Learning binder design from a minibinder against a DUF4189 protein

The starting design is a helical minibinder of 94 residues that rests its second and third helices against the strands and loops of its target, a DUF4189 domain-containing protein from Gammaproteobacteria.

Target sequence: MVELPGGVCLPPDHQNSPLNNLPSASPPPPVWATRWGAIASDGNGVFGIVNDMPSKRKAQNAAIAACKSQGGGGCIVKREYYNQCAAVVLSETRSAYANAPTKEEALEIGKQDCAATNTGECWVHYSGCSMPVRVN

Starting binder sequence: NRKRELLELIFERFQEFYDYVKDNVSESDRGNMRTLLRAMERALEAGDFTSDTLQRLFVDLESLYEEFVFESDDEGAREMIEAIYGIFLLLLAQ

Along binder helix 2, E27, S28, N32 and T35 meet target R79, E80, Y82 and Q84, while binder R38 and R42 form salt bridges with target E105. Helix 3 sets Q55, R56, V59, D60 and S63 against a target surface that includes P30, W32, T34 and N83. All structures and binding changes here come from a computer model, not from laboratory measurement. Each round alters the best design so far, called the reference, and is judged against it.

Q: Binder L90, on helix 4, has no lasting contact with the target. What does L90V do?

A: It is predicted to be neutral, and the reference stays. Valine does not engage the target either, so the interface probably does not feel the smaller side chain.

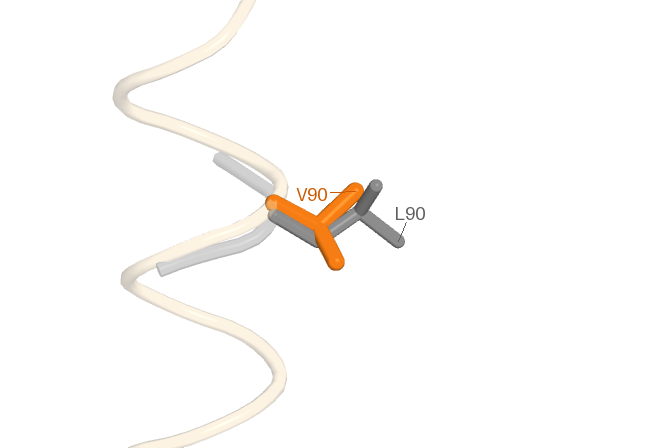
L90V, with the old side chain gray and the new one orange; target residues, blue in the close-ups, are too distant to appear here. Here and below, any dashes link polar atoms that lie close in one sampled model; the description keeps to bonds found in a majority of the models.

Q: Binder T35, on helix 2, hydrogen-bonds to target Q84 and lies against it and P101. How does T35M fare?

A: It ranks worse. Methionine touches target Y82 as well as Q84 and P101, but the hydrogen bond is gone. Extra nonpolar contact seems a poor exchange for a polar partner here.

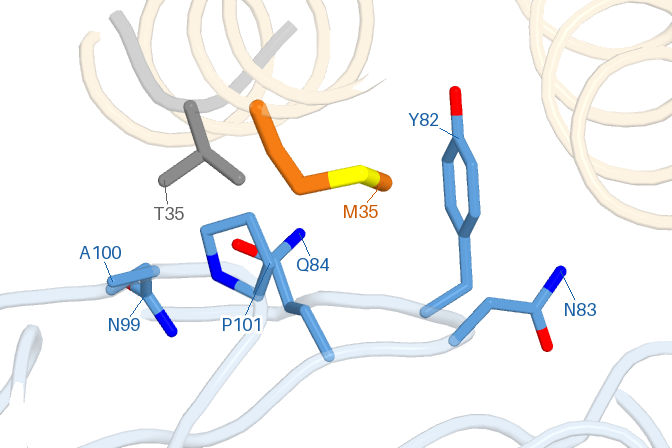
T35M beside target Y82, Q84 and P101.

Q: On helix 2, binder S28 hydrogen-bonds to the backbone and side chain of target E80, and binder N32 leans on target Y82 while bonding to Q84. What follows from S28Y/N32V?

A: Predicted binding is greatly reduced, and the model cannot place the binder with confidence. Added bulk at 28 or the lost amide at 32 could be responsible, but this round cannot separate them.

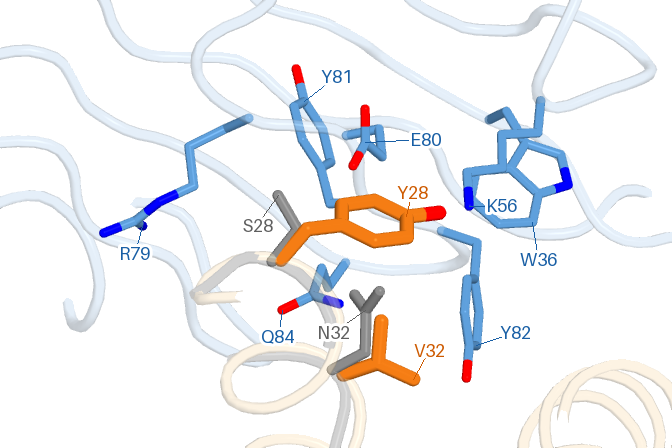
S28Y/N32V laid onto the earlier design's pose, near target E80, Y82 and Q84.

Q: Binder T35 bonds to target Q84 and touches P101. What does T35Y do?

A: Predicted binding is essentially unchanged, so threonine stays. Tyrosine hydrogen-bonds to the backbone of target N83 and lies along N83, Q84, A100 and P101. The site appears to have room, and the new bond may compensate for the old one, something methionine does not offer.

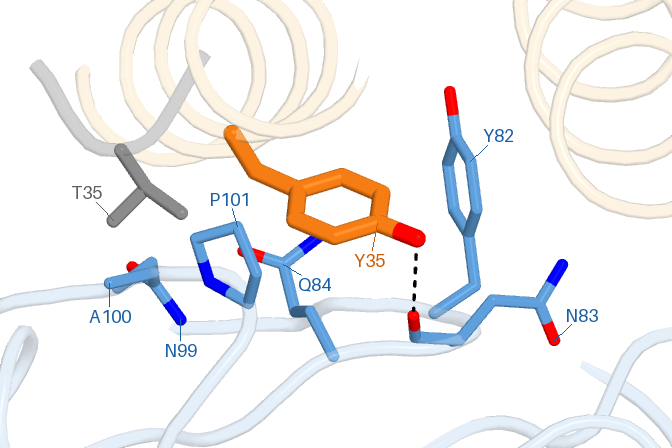
T35Y among target N83, Q84, A100 and P101.

Q: Binder N32 rests on target Y82 and hydrogen-bonds to Q84. What is the effect of N32F alone?

A: The design ranks far worse, and the starting design remains the reference. The model finds no reliable placement, so there are no new contacts to read. Phenylalanine cannot supply the hydrogen bond to target Q84, and its ring may be too large for the space.

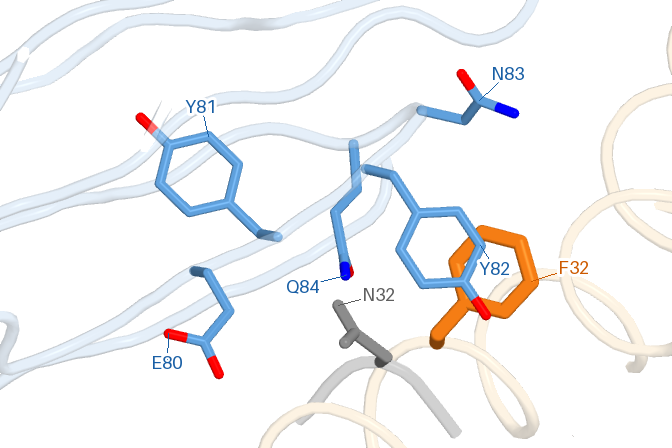
N32F near target Y82 and Q84.

Q: Binder S51, on helix 3, only grazes target P29 and P30. How does S51F rank?

A: It ranks worse. Phenylalanine settles against both prolines, and binder E27 gains contact with target R79, so the contacts do not explain the decline.

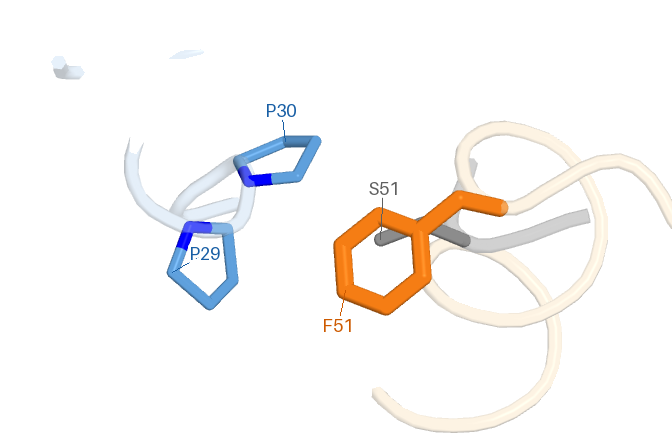
S51F beside target P29 and P30.

Q: What about S51D, at the same serine on the edge of target P29 and P30?

A: It is predicted to be beneficial and becomes the reference. Aspartate just brushes target P30, while the backbone of binder L64 gains a hydrogen bond to target Y82. With so little direct contact, the benefit may come from charge or a shift in seating.

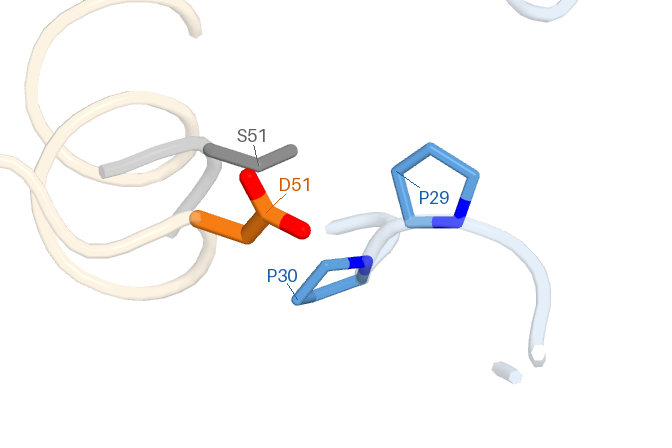
S51D beside target P29 and P30.

Q: Binder Q55, a helical turn along, rests on target P29 and P30. What comes of Q55Y?

A: Predicted binding is improved, and Q55Y joins S51D in the reference. Tyrosine covers the same prolines, probably more effectively, since aromatic faces stack well on proline rings. Binder E27 also gains packing and a salt bridge with target R79.

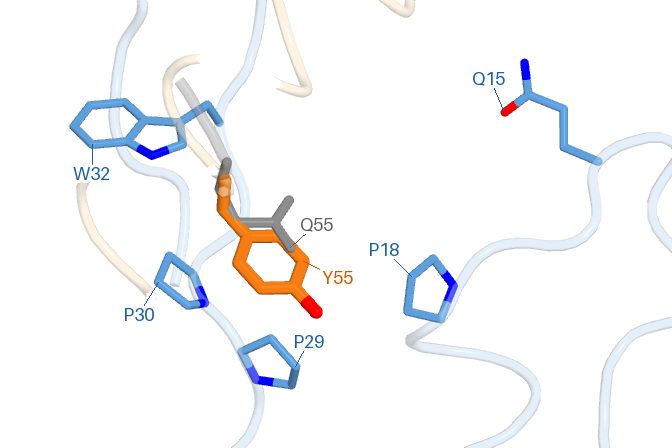
Q55Y with target P29, P30 and W32.

Q: Binder S28 sits against target E80 and bonds to its backbone. What is the effect of S28I?

A: The design is far less likely to bind, by the model. Isoleucine touches target R79 and E80 without the hydrogen bond, and binder E27 loses its packing against R79. This close approach appears to need a small polar residue.

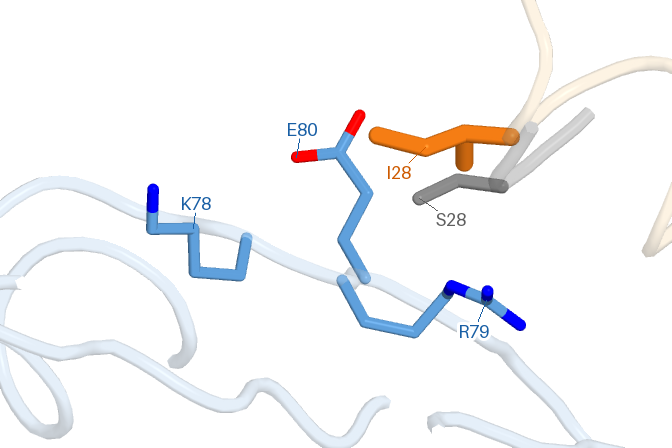
S28I near target K78, R79 and E80.

Q: Binder V59, on helix 3, lies against target W32. How does V59L compare?

A: It ranks worse. Leucine also reaches target T34, and some contacts form elsewhere, but binder R56, S63 and E67 lose their polar links to target N83, T34 and K56, respectively. The longer side chain may nudge the helix out of position.

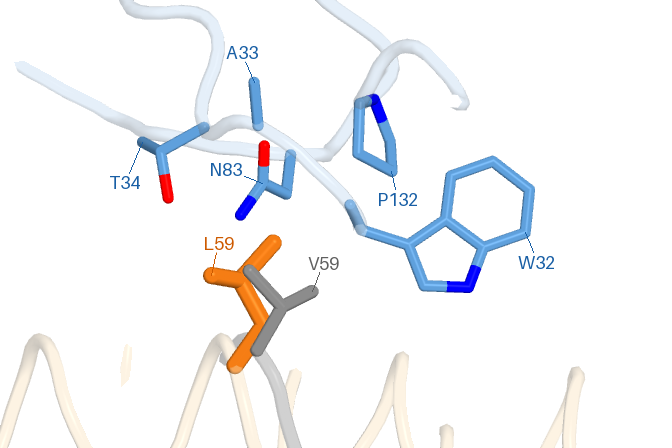
V59L with target W32, T34 and P132.

Q: Binder N32 meets target Y82 and Q84, and binder D60, on helix 3, hydrogen-bonds to target N83. What happens with N32R/D60H?

A: The pair is predicted to be strongly deleterious. Arginine stays on target Y82 but bonds to the E80 backbone instead of Q84, and histidine touches N83 without bonding. Disruption of this polar network is a likely cause, though neither substitution is isolated.

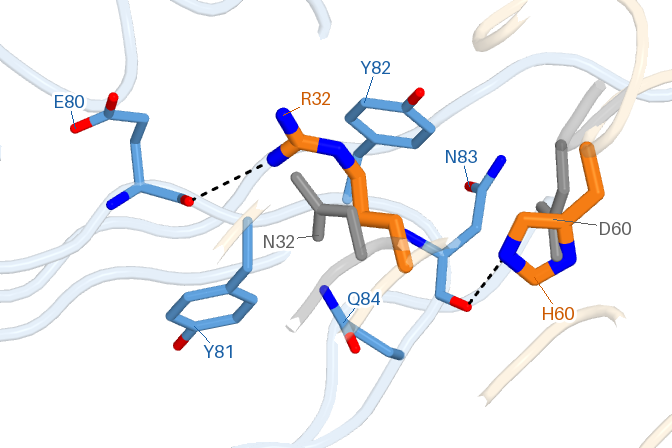
N32R/D60H along target E80, Y82, N83 and Q84.

Q: Binder E71, on helix 3, scarcely reaches target K56. What does E71D change?

A: It ranks about the same and is not kept. The shorter aspartate does not reliably reach the target, suggesting that the original touch matters little.

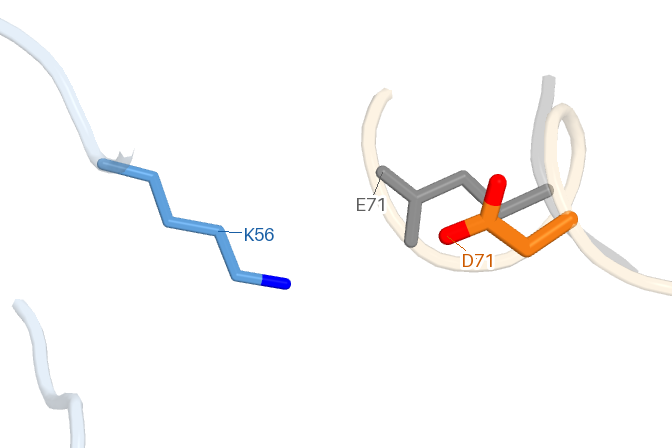
E71D near target K56.

Q: Binder L92, on helix 4, has no regular partner on the target. How does L92I fare?

A: It is predicted to be neutral, and leucine stays. Isoleucine likewise finds no partner, and binder E27 loses its packing on target R79 at no apparent cost.

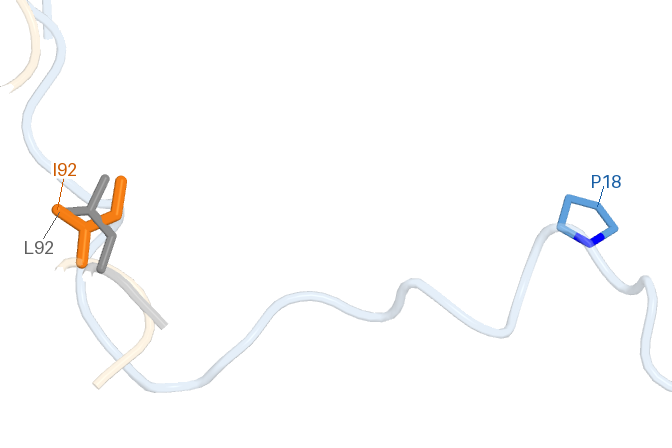
L92I with target P18.

Q: On helix 2, binder T35 bonds to target Q84, and binder R42 pairs with target E105. What results from T35K/R42K?

A: Predicted binding is sharply reduced. Binder K42 keeps the salt bridge, K35 bonds to the target N83 backbone instead of Q84, and binder R56 loses its hold on target N83 and P132. K35 may displace R56, but either substitution could contribute.

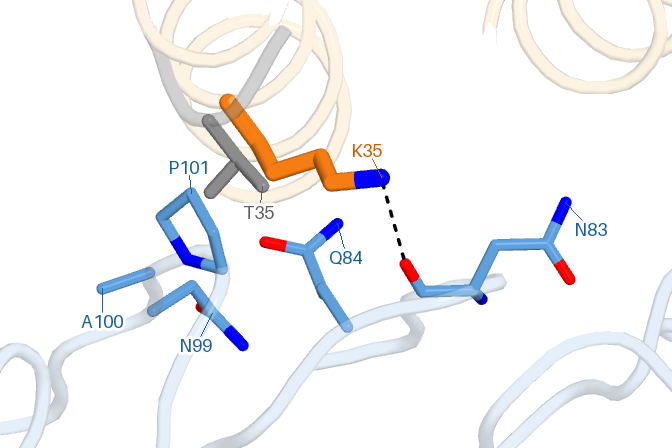
T35K among target N83, Q84 and P101.

Q: Binder L64, on helix 3, lightly touches target Y82. What does L64K do?

A: It ranks far worse. Lysine hydrogen-bonds to target Y82, but binder R56 loses its bond to target N83, and binder E67 leaves target W36 and K56. The charge may unsettle the helix's own packing or its seating.

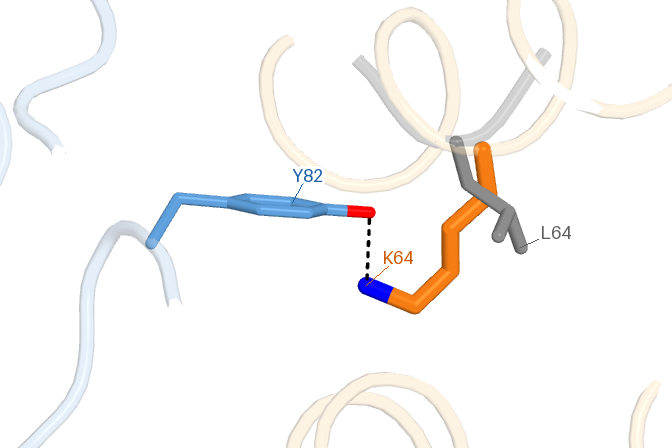
L64K beside target Y82.

Q: Binder S28 bonds to the target E80 backbone, while binder R56 lies on target W32 and P132 and bonds to the N83 backbone. How does S28K/R56I rank?

A: The pair ranks far worse. Both backbone bonds vanish, binder K28 sits near the like charge of target K56, and binder I56 retains only target W32. Binder E27 also loses its salt bridge to target R79. Either substitution could account for the drop.

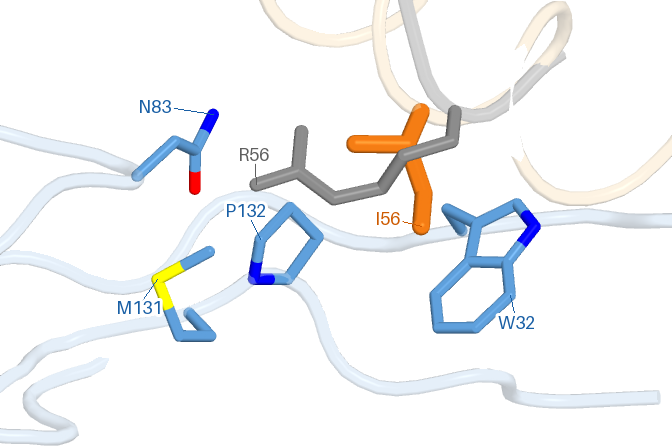
R56I with target W32, N83 and P132.

Q: Binder E67, on helix 3, touches target W36 and forms a salt bridge with target K56. What follows from E67Q?

A: Predicted binding is about unchanged, and the reference stands. Glutamine gives up both contacts, suggesting that they are dispensable, as exposed salt bridges often are.

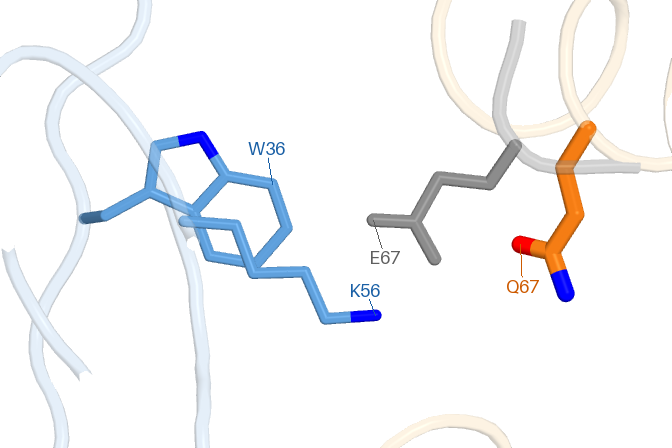
E67Q near target W36 and K56.

Q: Binder R38, on helix 2, touches target P101 and pairs with E105, while binder S63, on helix 3, bonds to target T34 and touches Y82. What comes of R38I/S63P?

A: The design is more likely to bind, by the model, and becomes the reference. Isoleucine stays on target P101 and proline on Y82, without the old polar links, and the backbone of binder D60 gains a bond to target Y82. Nonpolar side chains may suit these rings, but the credit cannot be divided.

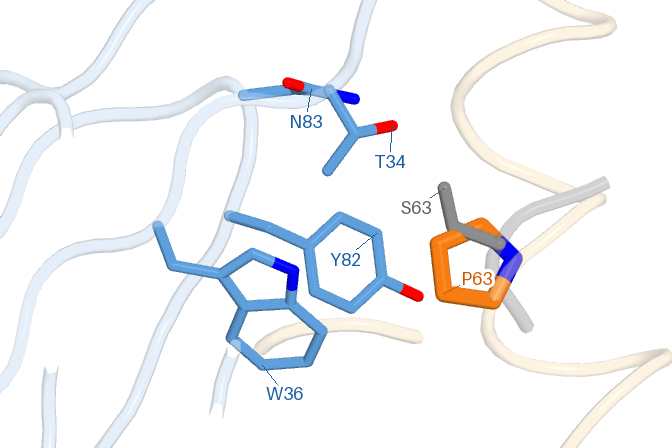
S63P among target T34, W36, Y82 and N83.

The best design overall carries R38I/S51D/Q55Y/S63P. It ranks far better than the start, with a confidently predicted interface.

Final binder sequence: NRKRELLELIFERFQEFYDYVKDNVSESDRGNMRTLLIAMERALEAGDFTDDTLYRLFVDLEPLYEEFVFESDDEGAREMIEAIYGIFLLLLAQ

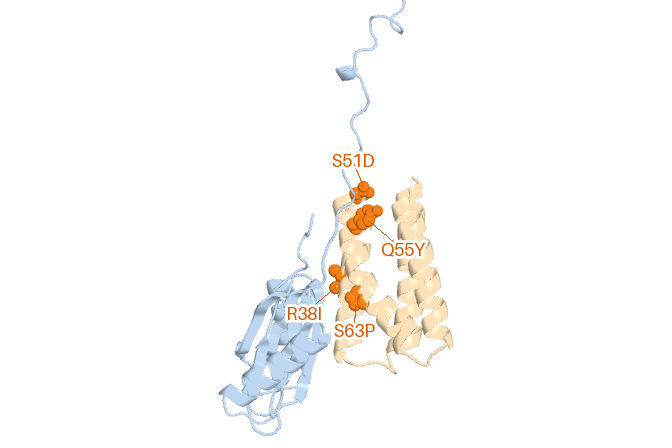
The final complex, with the target pale blue, the binder pale orange and side chains that differ from the start as orange spheres.

The predictions favor a closely fitted polar center: a small serine at binder 28 for the target E80 backbone, asparagine at binder 32 for target Y82 and Q84, and an uncharged hydrogen-bonding residue, threonine or tyrosine, at binder 35. Binder R56 and D60 hold target N83 and look worth keeping, although each is changed only in a pair.

Around that center, the model favors tyrosine at binder 55 on target P29 and P30, compact valine at binder 59 on target W32, aspartate at binder 51, and binder I38 and P63 together on target P101 and Y82. Salt bridges from binder E27, R42 and D52 reach target R79, E105 and R134, while conservative changes at binder 67, 71, 90 and 92 matter little. The predictions argue against bulk at binder 28 or 32, methionine at 35, phenylalanine at 51, leucine at 59 and lysine at 64, even where these add contact.